Side chain swaps in a minibinder against a Thermoprotei nucleoside phosphorylase

The target was a nucleoside phosphorylase from Thermoprotei: MAHKKPIHILAKPEDISCFVLAAGDPNRIKMLSKLLKDFTLVNDNRGLLVYTGYWKDTRITLATHGMGGPSSSIVFEELKMLGAEVIVRLGTTGSLTPALKVGDLLVVQGAAYPKGHLEMYIPDGYMAAVPDLKVTNLLLEKAREMGIPVKLGIVFSSDAFYVEDVEFAKKWASRGVLSVEMECATLFVLSHLRGFKAGALLVVSNSLVENHSHELKGGLLRRKVIDAAKVIFESFTALKLKRKTI

The starting binder was a miniprotein of 67 residues: MNLEDYIEKGYISKEDAEVLLELTGEEGLEVIEAAAQERMELGTSFNKALELYFEDDIVERFRKKIS

Co-folded model of the target and the binder:
Amino acid sequence: MAHKKPIHILAKPEDISCFVLAAGDPNRIKMLSKLLKDFTLVNDNRGLLVYTGYWKDTRITLATHGMGGPSSSIVFEELKMLGAEVIVRLGTTGSLTPALKVGDLLVVQGAAYPKGHLEMYIPDGYMAAVPDLKVTNLLLEKAREMGIPVKLGIVFSSDAFYVEDVEFAKKWASRGVLSVEMECATLFVLSHLRGFKAGALLVVSNSLVENHSHELKGGLLRRKVIDAAKVIFESFTALKLKRKTI
Amino acid sequence: MNLEDYIEKGYISKEDAEVLLELTGEEGLEVIEAAAQERMELGTSFNKALELYFEDDIVERFRKKIS
């Protein structure tokens, strides 16, 4: 099919903001919509919840991307078709190292990835999976201004959740990778291929290497997710203001 | 600011805080403080802050206890 019309996100371009926060879990997207003023559900097809509303004076879209490269790539492609210019992923991640603790927030500097679905996008080379530098710097800056501690580092974007054992963790930690998740590499590569700006801010929800680490869940997870969302919203506000002054 | 400060300033009643602590245990203290802080900083209604920061089952149980 040669047509570039969304078939999964059944919204119109006027229904979404150029600033998008994306997350895998539709329940998280629904919960975060409560932070926005005047929000409207603009898609629920296939459970891919999408809301658009306002953080203060900044129009923001919250979008569900599902799990893994194949699901998230569909959503990121269609968000771009609908007019998204900046997409920041808010996600959870599993720590591969004692230096990254459950409850930490991680600004993603780049993503390692396996041979997999990204080979179909780029069959003839290896693409750097890195976010936009300006977006990434804003995430760091806004977190600091808000008194929210963050770490910075490289993640691994896995295609196979249930093969991630202690040996997997040791191997990737020895390569300087801090945590594992499933969508950052897809987001970053597609941002370069399609011409949008990407960033990612993750909540460390568990550890693959610490025996006493409990999984972060319930109200404490919600607290950290809300903190991360506010950092992203403030970063969008800063991007909006810079565009108006140039 | 701690929970006592938020109660004194009127961002959550003492009764509501005690009920929430009963339902969540001590682990919920930080979450209750975050909900009160949301109200202080953004003017969020108590009901909206409750739904934002607490799981649906906790919200339902809270509402039954205070009705």

The site on the target combined the hydrophobic M31, L35, W55 and I226 with a loop, K217 to G219, and the basic K34, K56, R222, R223 and K230. All structures and binding outcomes here were computed by a predictive model, not measured. Each trial was made on the current lead, the best design so far, beginning with a binder that the model could not place reliably.

Trial 1 swapped T to I at position 24, in the binder's second helix, and predicted affinity fell. A hydroxyl gave way to a larger hydrophobic group, but neither version had a dependable pose, so contacts could not explain the loss.

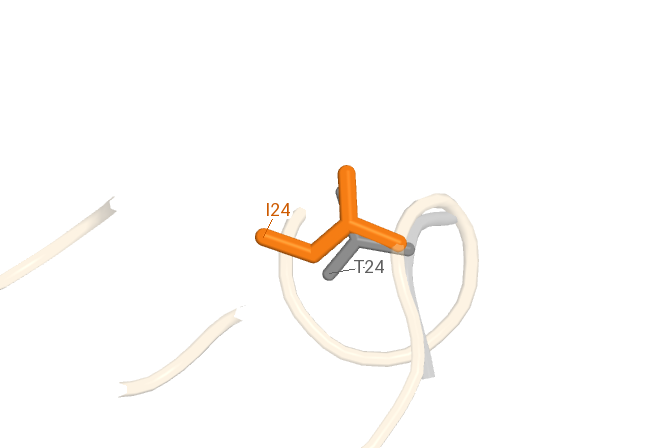
T to I at position 24, with the old binder overlaid on the new pose, the old side chain gray and the new orange; target residues, blue in close-ups, were too distant to draw. Only one of the repeated predictions is pictured each time, with dashes for its possible hydrogen bonds; a bond that most other predictions lack is treated as absent in the text.

In trial 2, F to E at position 54, in a binder loop, underperformed in silico. An acid replaced an aromatic ring, and the binder's placement stayed uncertain.

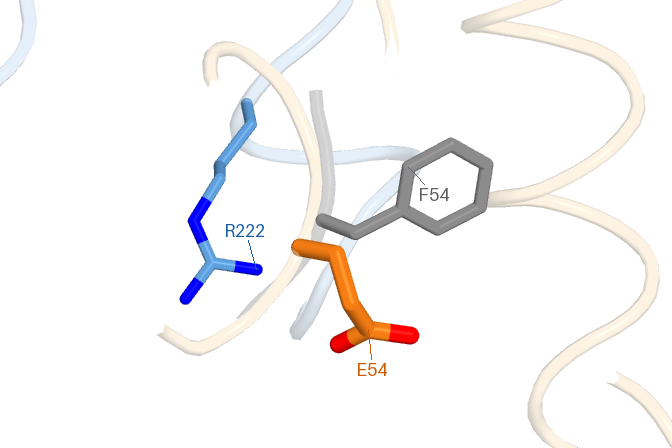
F to E at position 54, with target R222.

Trial 3, E to D at position 30 in the third helix, was computed to be unfavorable. The charge was preserved on a shorter side chain, again with no trustworthy pose to interpret.

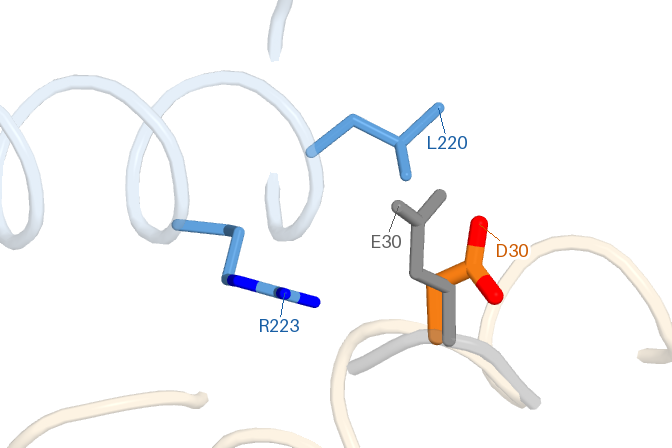
E to D at position 30, with target L220 and R223.

Trial 4 swapped K to Q at position 48, in the fourth helix, and predicted affinity hardly moved. Removing this positive charge did not settle the pose, and the starting design remained the current lead.

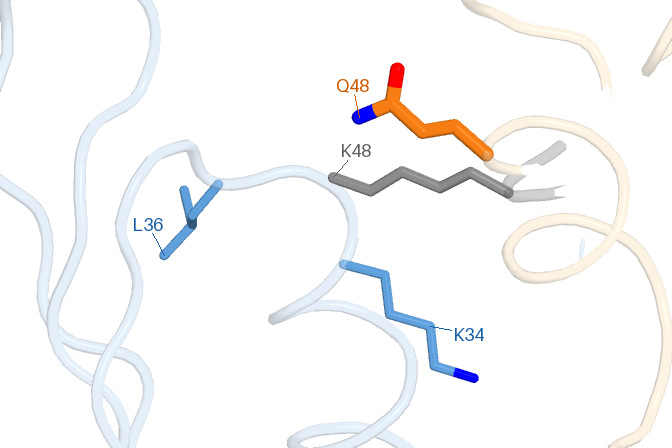
K to Q at position 48, with target K34 and L36.

Trial 5 paired T to I at position 44 with K to T at position 48, and predicted affinity rose. The binder now had a defined pose, in which I44, in a loop, made no consistent target contact and T48 only grazed target K34. Less repulsion from K34 may have helped, but glutamine had also removed the charge without benefit, and neither swap could be credited alone. Both were carried forward.

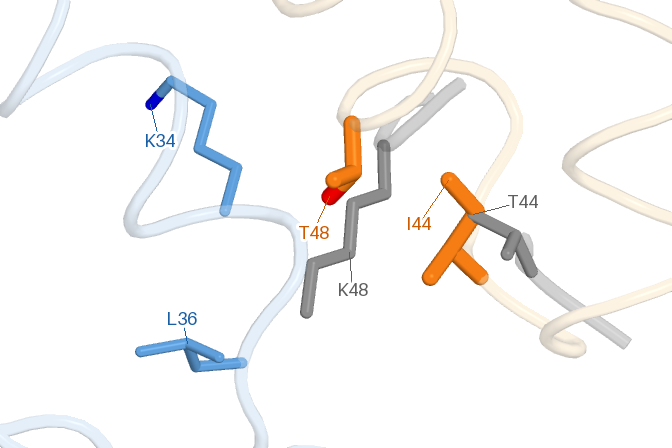
T to I at position 44 and K to T at position 48, with target K34 and L36.

With V to H at position 31, in the third helix, trial 6 was far less likely to bind, by the model. Valine had rested against target G219 and L220, whereas histidine left no reliable pose. Its ring was probably too bulky so near the target's backbone.

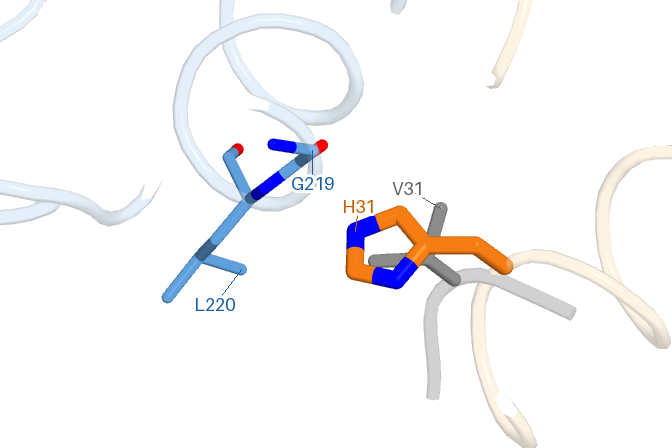
V to H at position 31, with target G219 and L220.

Trial 7, E to I at position 51 in the fourth helix, underperformed in silico. The glutamate had lain against target K34 and formed a salt bridge with it, while its backbone hydrogen-bonded to target R222. With isoleucine the placement became uncertain, plausibly because the charge pairing was gone.

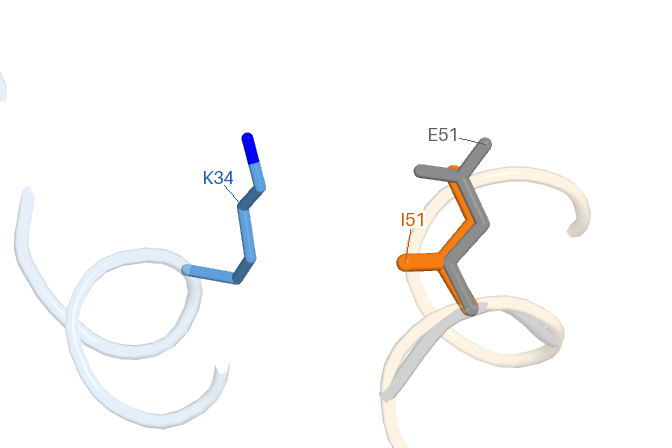
E to I at position 51, with target K34.

Trial 8 swapped F to D at position 54, and predicted affinity fell sharply. The phenylalanine had only brushed target R222, too light a contact to explain why the pose was lost. Both acids had now fared poorly here, suggesting that the ring might support the binder's own structure.

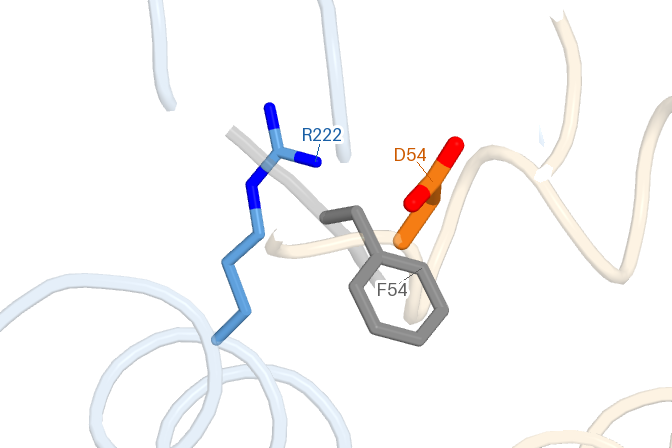
F to D at position 54, with target R222.

In trial 9, E to S at position 55, in the same loop, was computed to be unfavorable. The glutamate had touched target G218 and hydrogen-bonded to its backbone. Serine may have been too short to do so, and the model no longer settled on a pose.

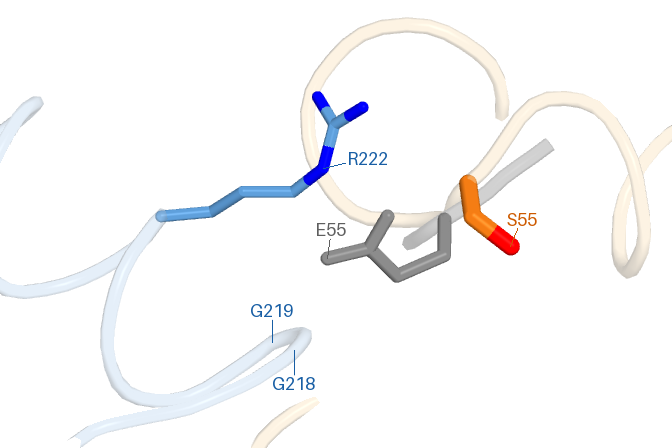
E to S at position 55, with target G218, G219 and R222.

Trial 10 combined E to L at position 38 with L to F at position 42, both in the third helix, and predicted affinity fell. Binder E38 had formed a salt bridge with target K230, and L42 had leaned on target W55. The variant had no dependable placement, which could reflect the lost polar partner, crowding by the larger ring, or both.

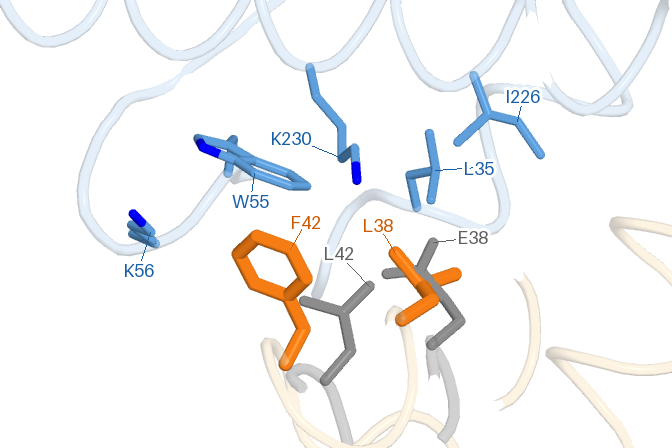
E to L at position 38 and L to F at position 42, with target L35, W55 and K230.

Trial 11 swapped V to T at position 31 and outperformed the current lead in silico by a wide margin. Where valine had sat against target G219 and L220, threonine hydrogen-bonded to the backbone of target G218 and to R223, also packing against that arginine. The two side chains are similar in size, so the gain probably came from a hydroxyl that found polar partners without adding bulk.

Elsewhere, binder E27 met target K217, L52 met target K34, and the F54 backbone bonded to target R222, while binder A34 and E55 lost their packing against R223 and G218, respectively. The swap was kept.

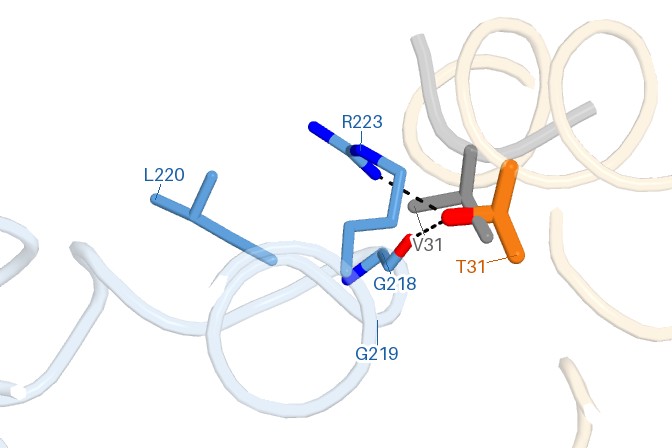
V to T at position 31, with target G218, G219, L220 and R223.

In trial 12, E to T at position 38 made the design more likely to bind, by the model. The salt bridge to target K230 became a hydrogen bond. Binder Q37 also bonded to K230, E41 paired with target K56, and A34 returned to target R223, although the recent packing of T31 on R223 and L52 on K34 disappeared, as did the F54 backbone bond. A shorter polar residue may have let its neighbors engage the lysines. This design became the current lead.

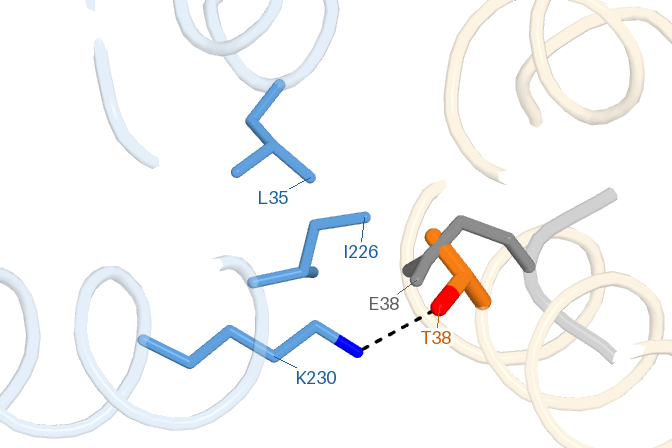
E to T at position 38, with target L35, I226 and K230.

Trial 13 joined E to R at position 30 with F to L at position 54, and predicted affinity dropped steeply. Binder E30 had packed against target R223 in a salt bridge, but arginine scarcely reached it. Position 54 still only skimmed target R222. Despite added packing by L52 and E55, binder T31 lost its bond to G218 and E27 its contact with K217. Repulsion between arginines was a likely cause, though the missing ring may also have mattered.

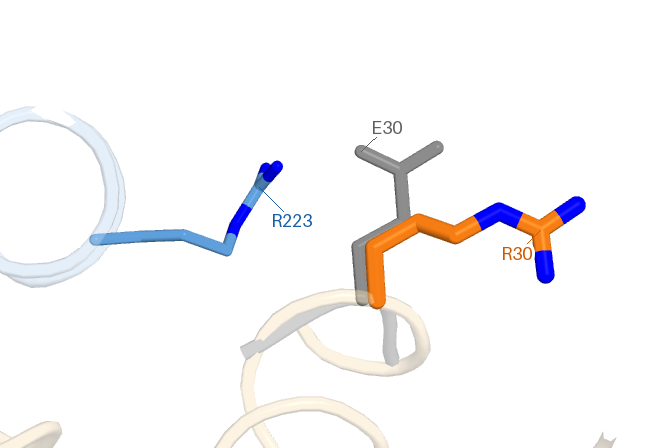
E to R at position 30, with target R223.

Trial 14, E to L at position 30 with L to F at position 42, was computed to be strongly unfavorable. E30 had paired with target R223, and L42 had nestled against target L35 and W55; afterward no reliable pose remained. Leucine cannot form a salt bridge, and phenylalanine had now appeared in two losing pairs, but neither swap was tested alone.

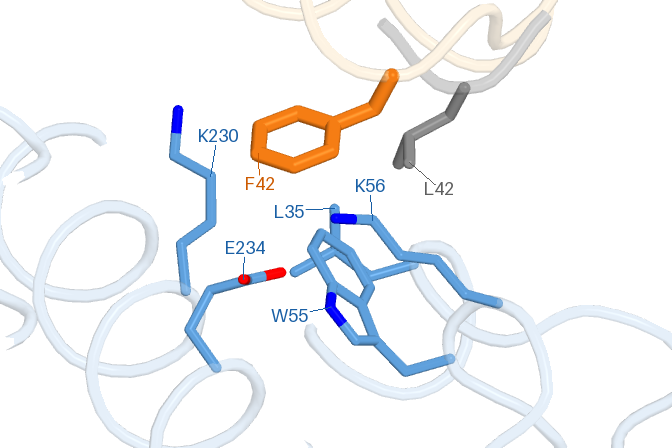
L to F at position 42, with target L35, W55 and K56.

Trial 15 combined T to V at position 31 with L to I at position 52, in the fourth helix, and underperformed in silico. Valine went back to target G219 and L220, giving up threonine's hydrogen bonds. Isoleucine retained the contacts with target L35, I226 and R222 but traded M31 for K34, while binder E27, L42 and E51 each lost some packing. Trial 11 pointed to the missing hydroxyl as a cause, leaving isoleucine's own effect unclear.

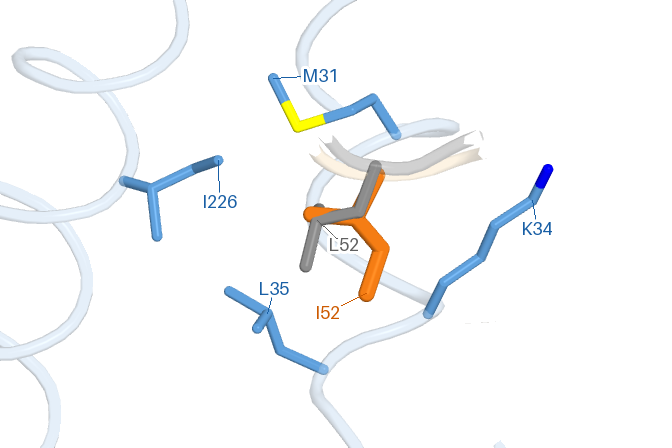
L to I at position 52, with target M31, K34, L35 and I226.

Trial 16 repeated E to D at position 30, now on the current lead, and predicted affinity fell. Aspartate made only glancing contact with target R223, without the salt bridge. Binder T31 also lost its bond to target G218, where E55 regained packing. Charge alone seemed insufficient without glutamate's reach.

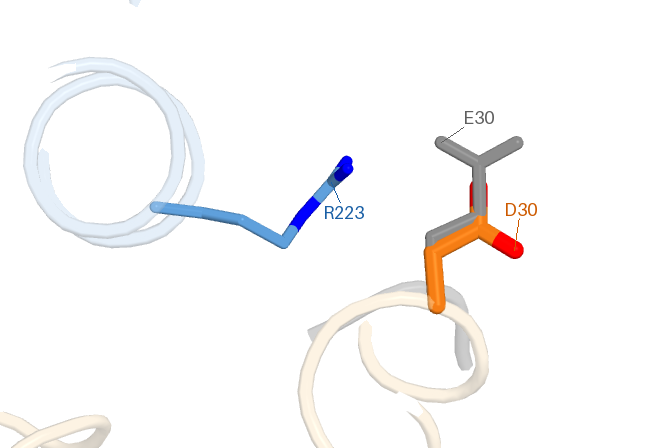
E to D at position 30, with target R223.

In trial 17, E to D at position 27, in the third helix, was computed to be roughly neutral. Glutamate had lain against target K217 and G218; aspartate kept K217 and added a salt bridge to it, perhaps offsetting the loss of G218. The swap was not carried forward.

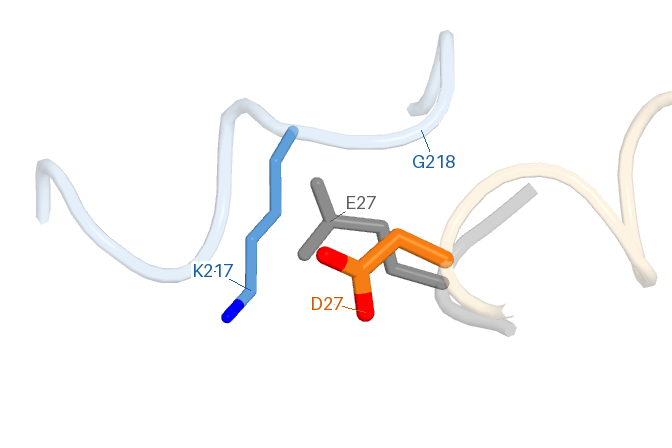
E to D at position 27, with target K217 and G218.

The best design overall came from trial 12, carried T31, T38, I44 and T48, and far outperformed the start in silico: MNLEDYIEKGYISKEDAEVLLELTGEEGLETIEAAAQTRMELGISFNTALELYFEDDIVERFRKKIS

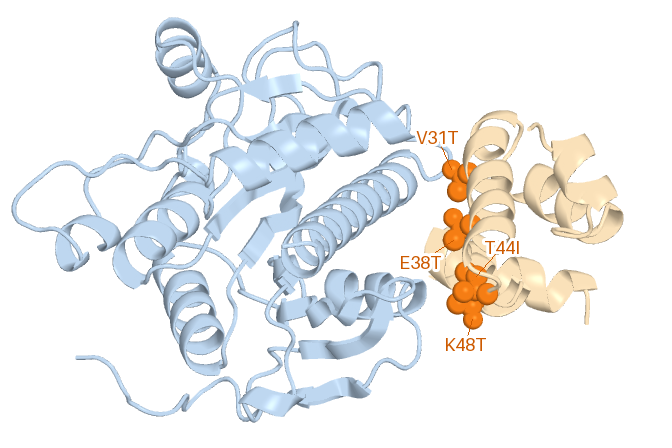
The whole final complex, with the target pale blue, the binder pale orange and side chains that differ from the start as orange spheres.

The predictions favored a binder whose third and fourth helices met this basic site with acids and small polar residues. These included a full-length glutamate at 30 for target R223, glutamates at 51 and 55 for K34 and R222, and either acid at 27 for K217. Threonine was preferred at 31, for the G218 backbone and R223, and at 38, for K230. Binder Q37 and E41 added contacts with the lysines, though neither was varied and E41 lay near the like charge of target E234. Nonpolar packing came from binder L42 on L35 and W55, L52 on M31, L35 and I226, and the untested A34 and Y53 around R223.

The predictions disfavored histidine at 31, acids in place of F54, and shortening or removing the acidic side chains at 30, 51 and 55. Leucine at 38, phenylalanine at 42 and isoleucine at 52 warranted more tentative caution, since each lost only in combination with another swap.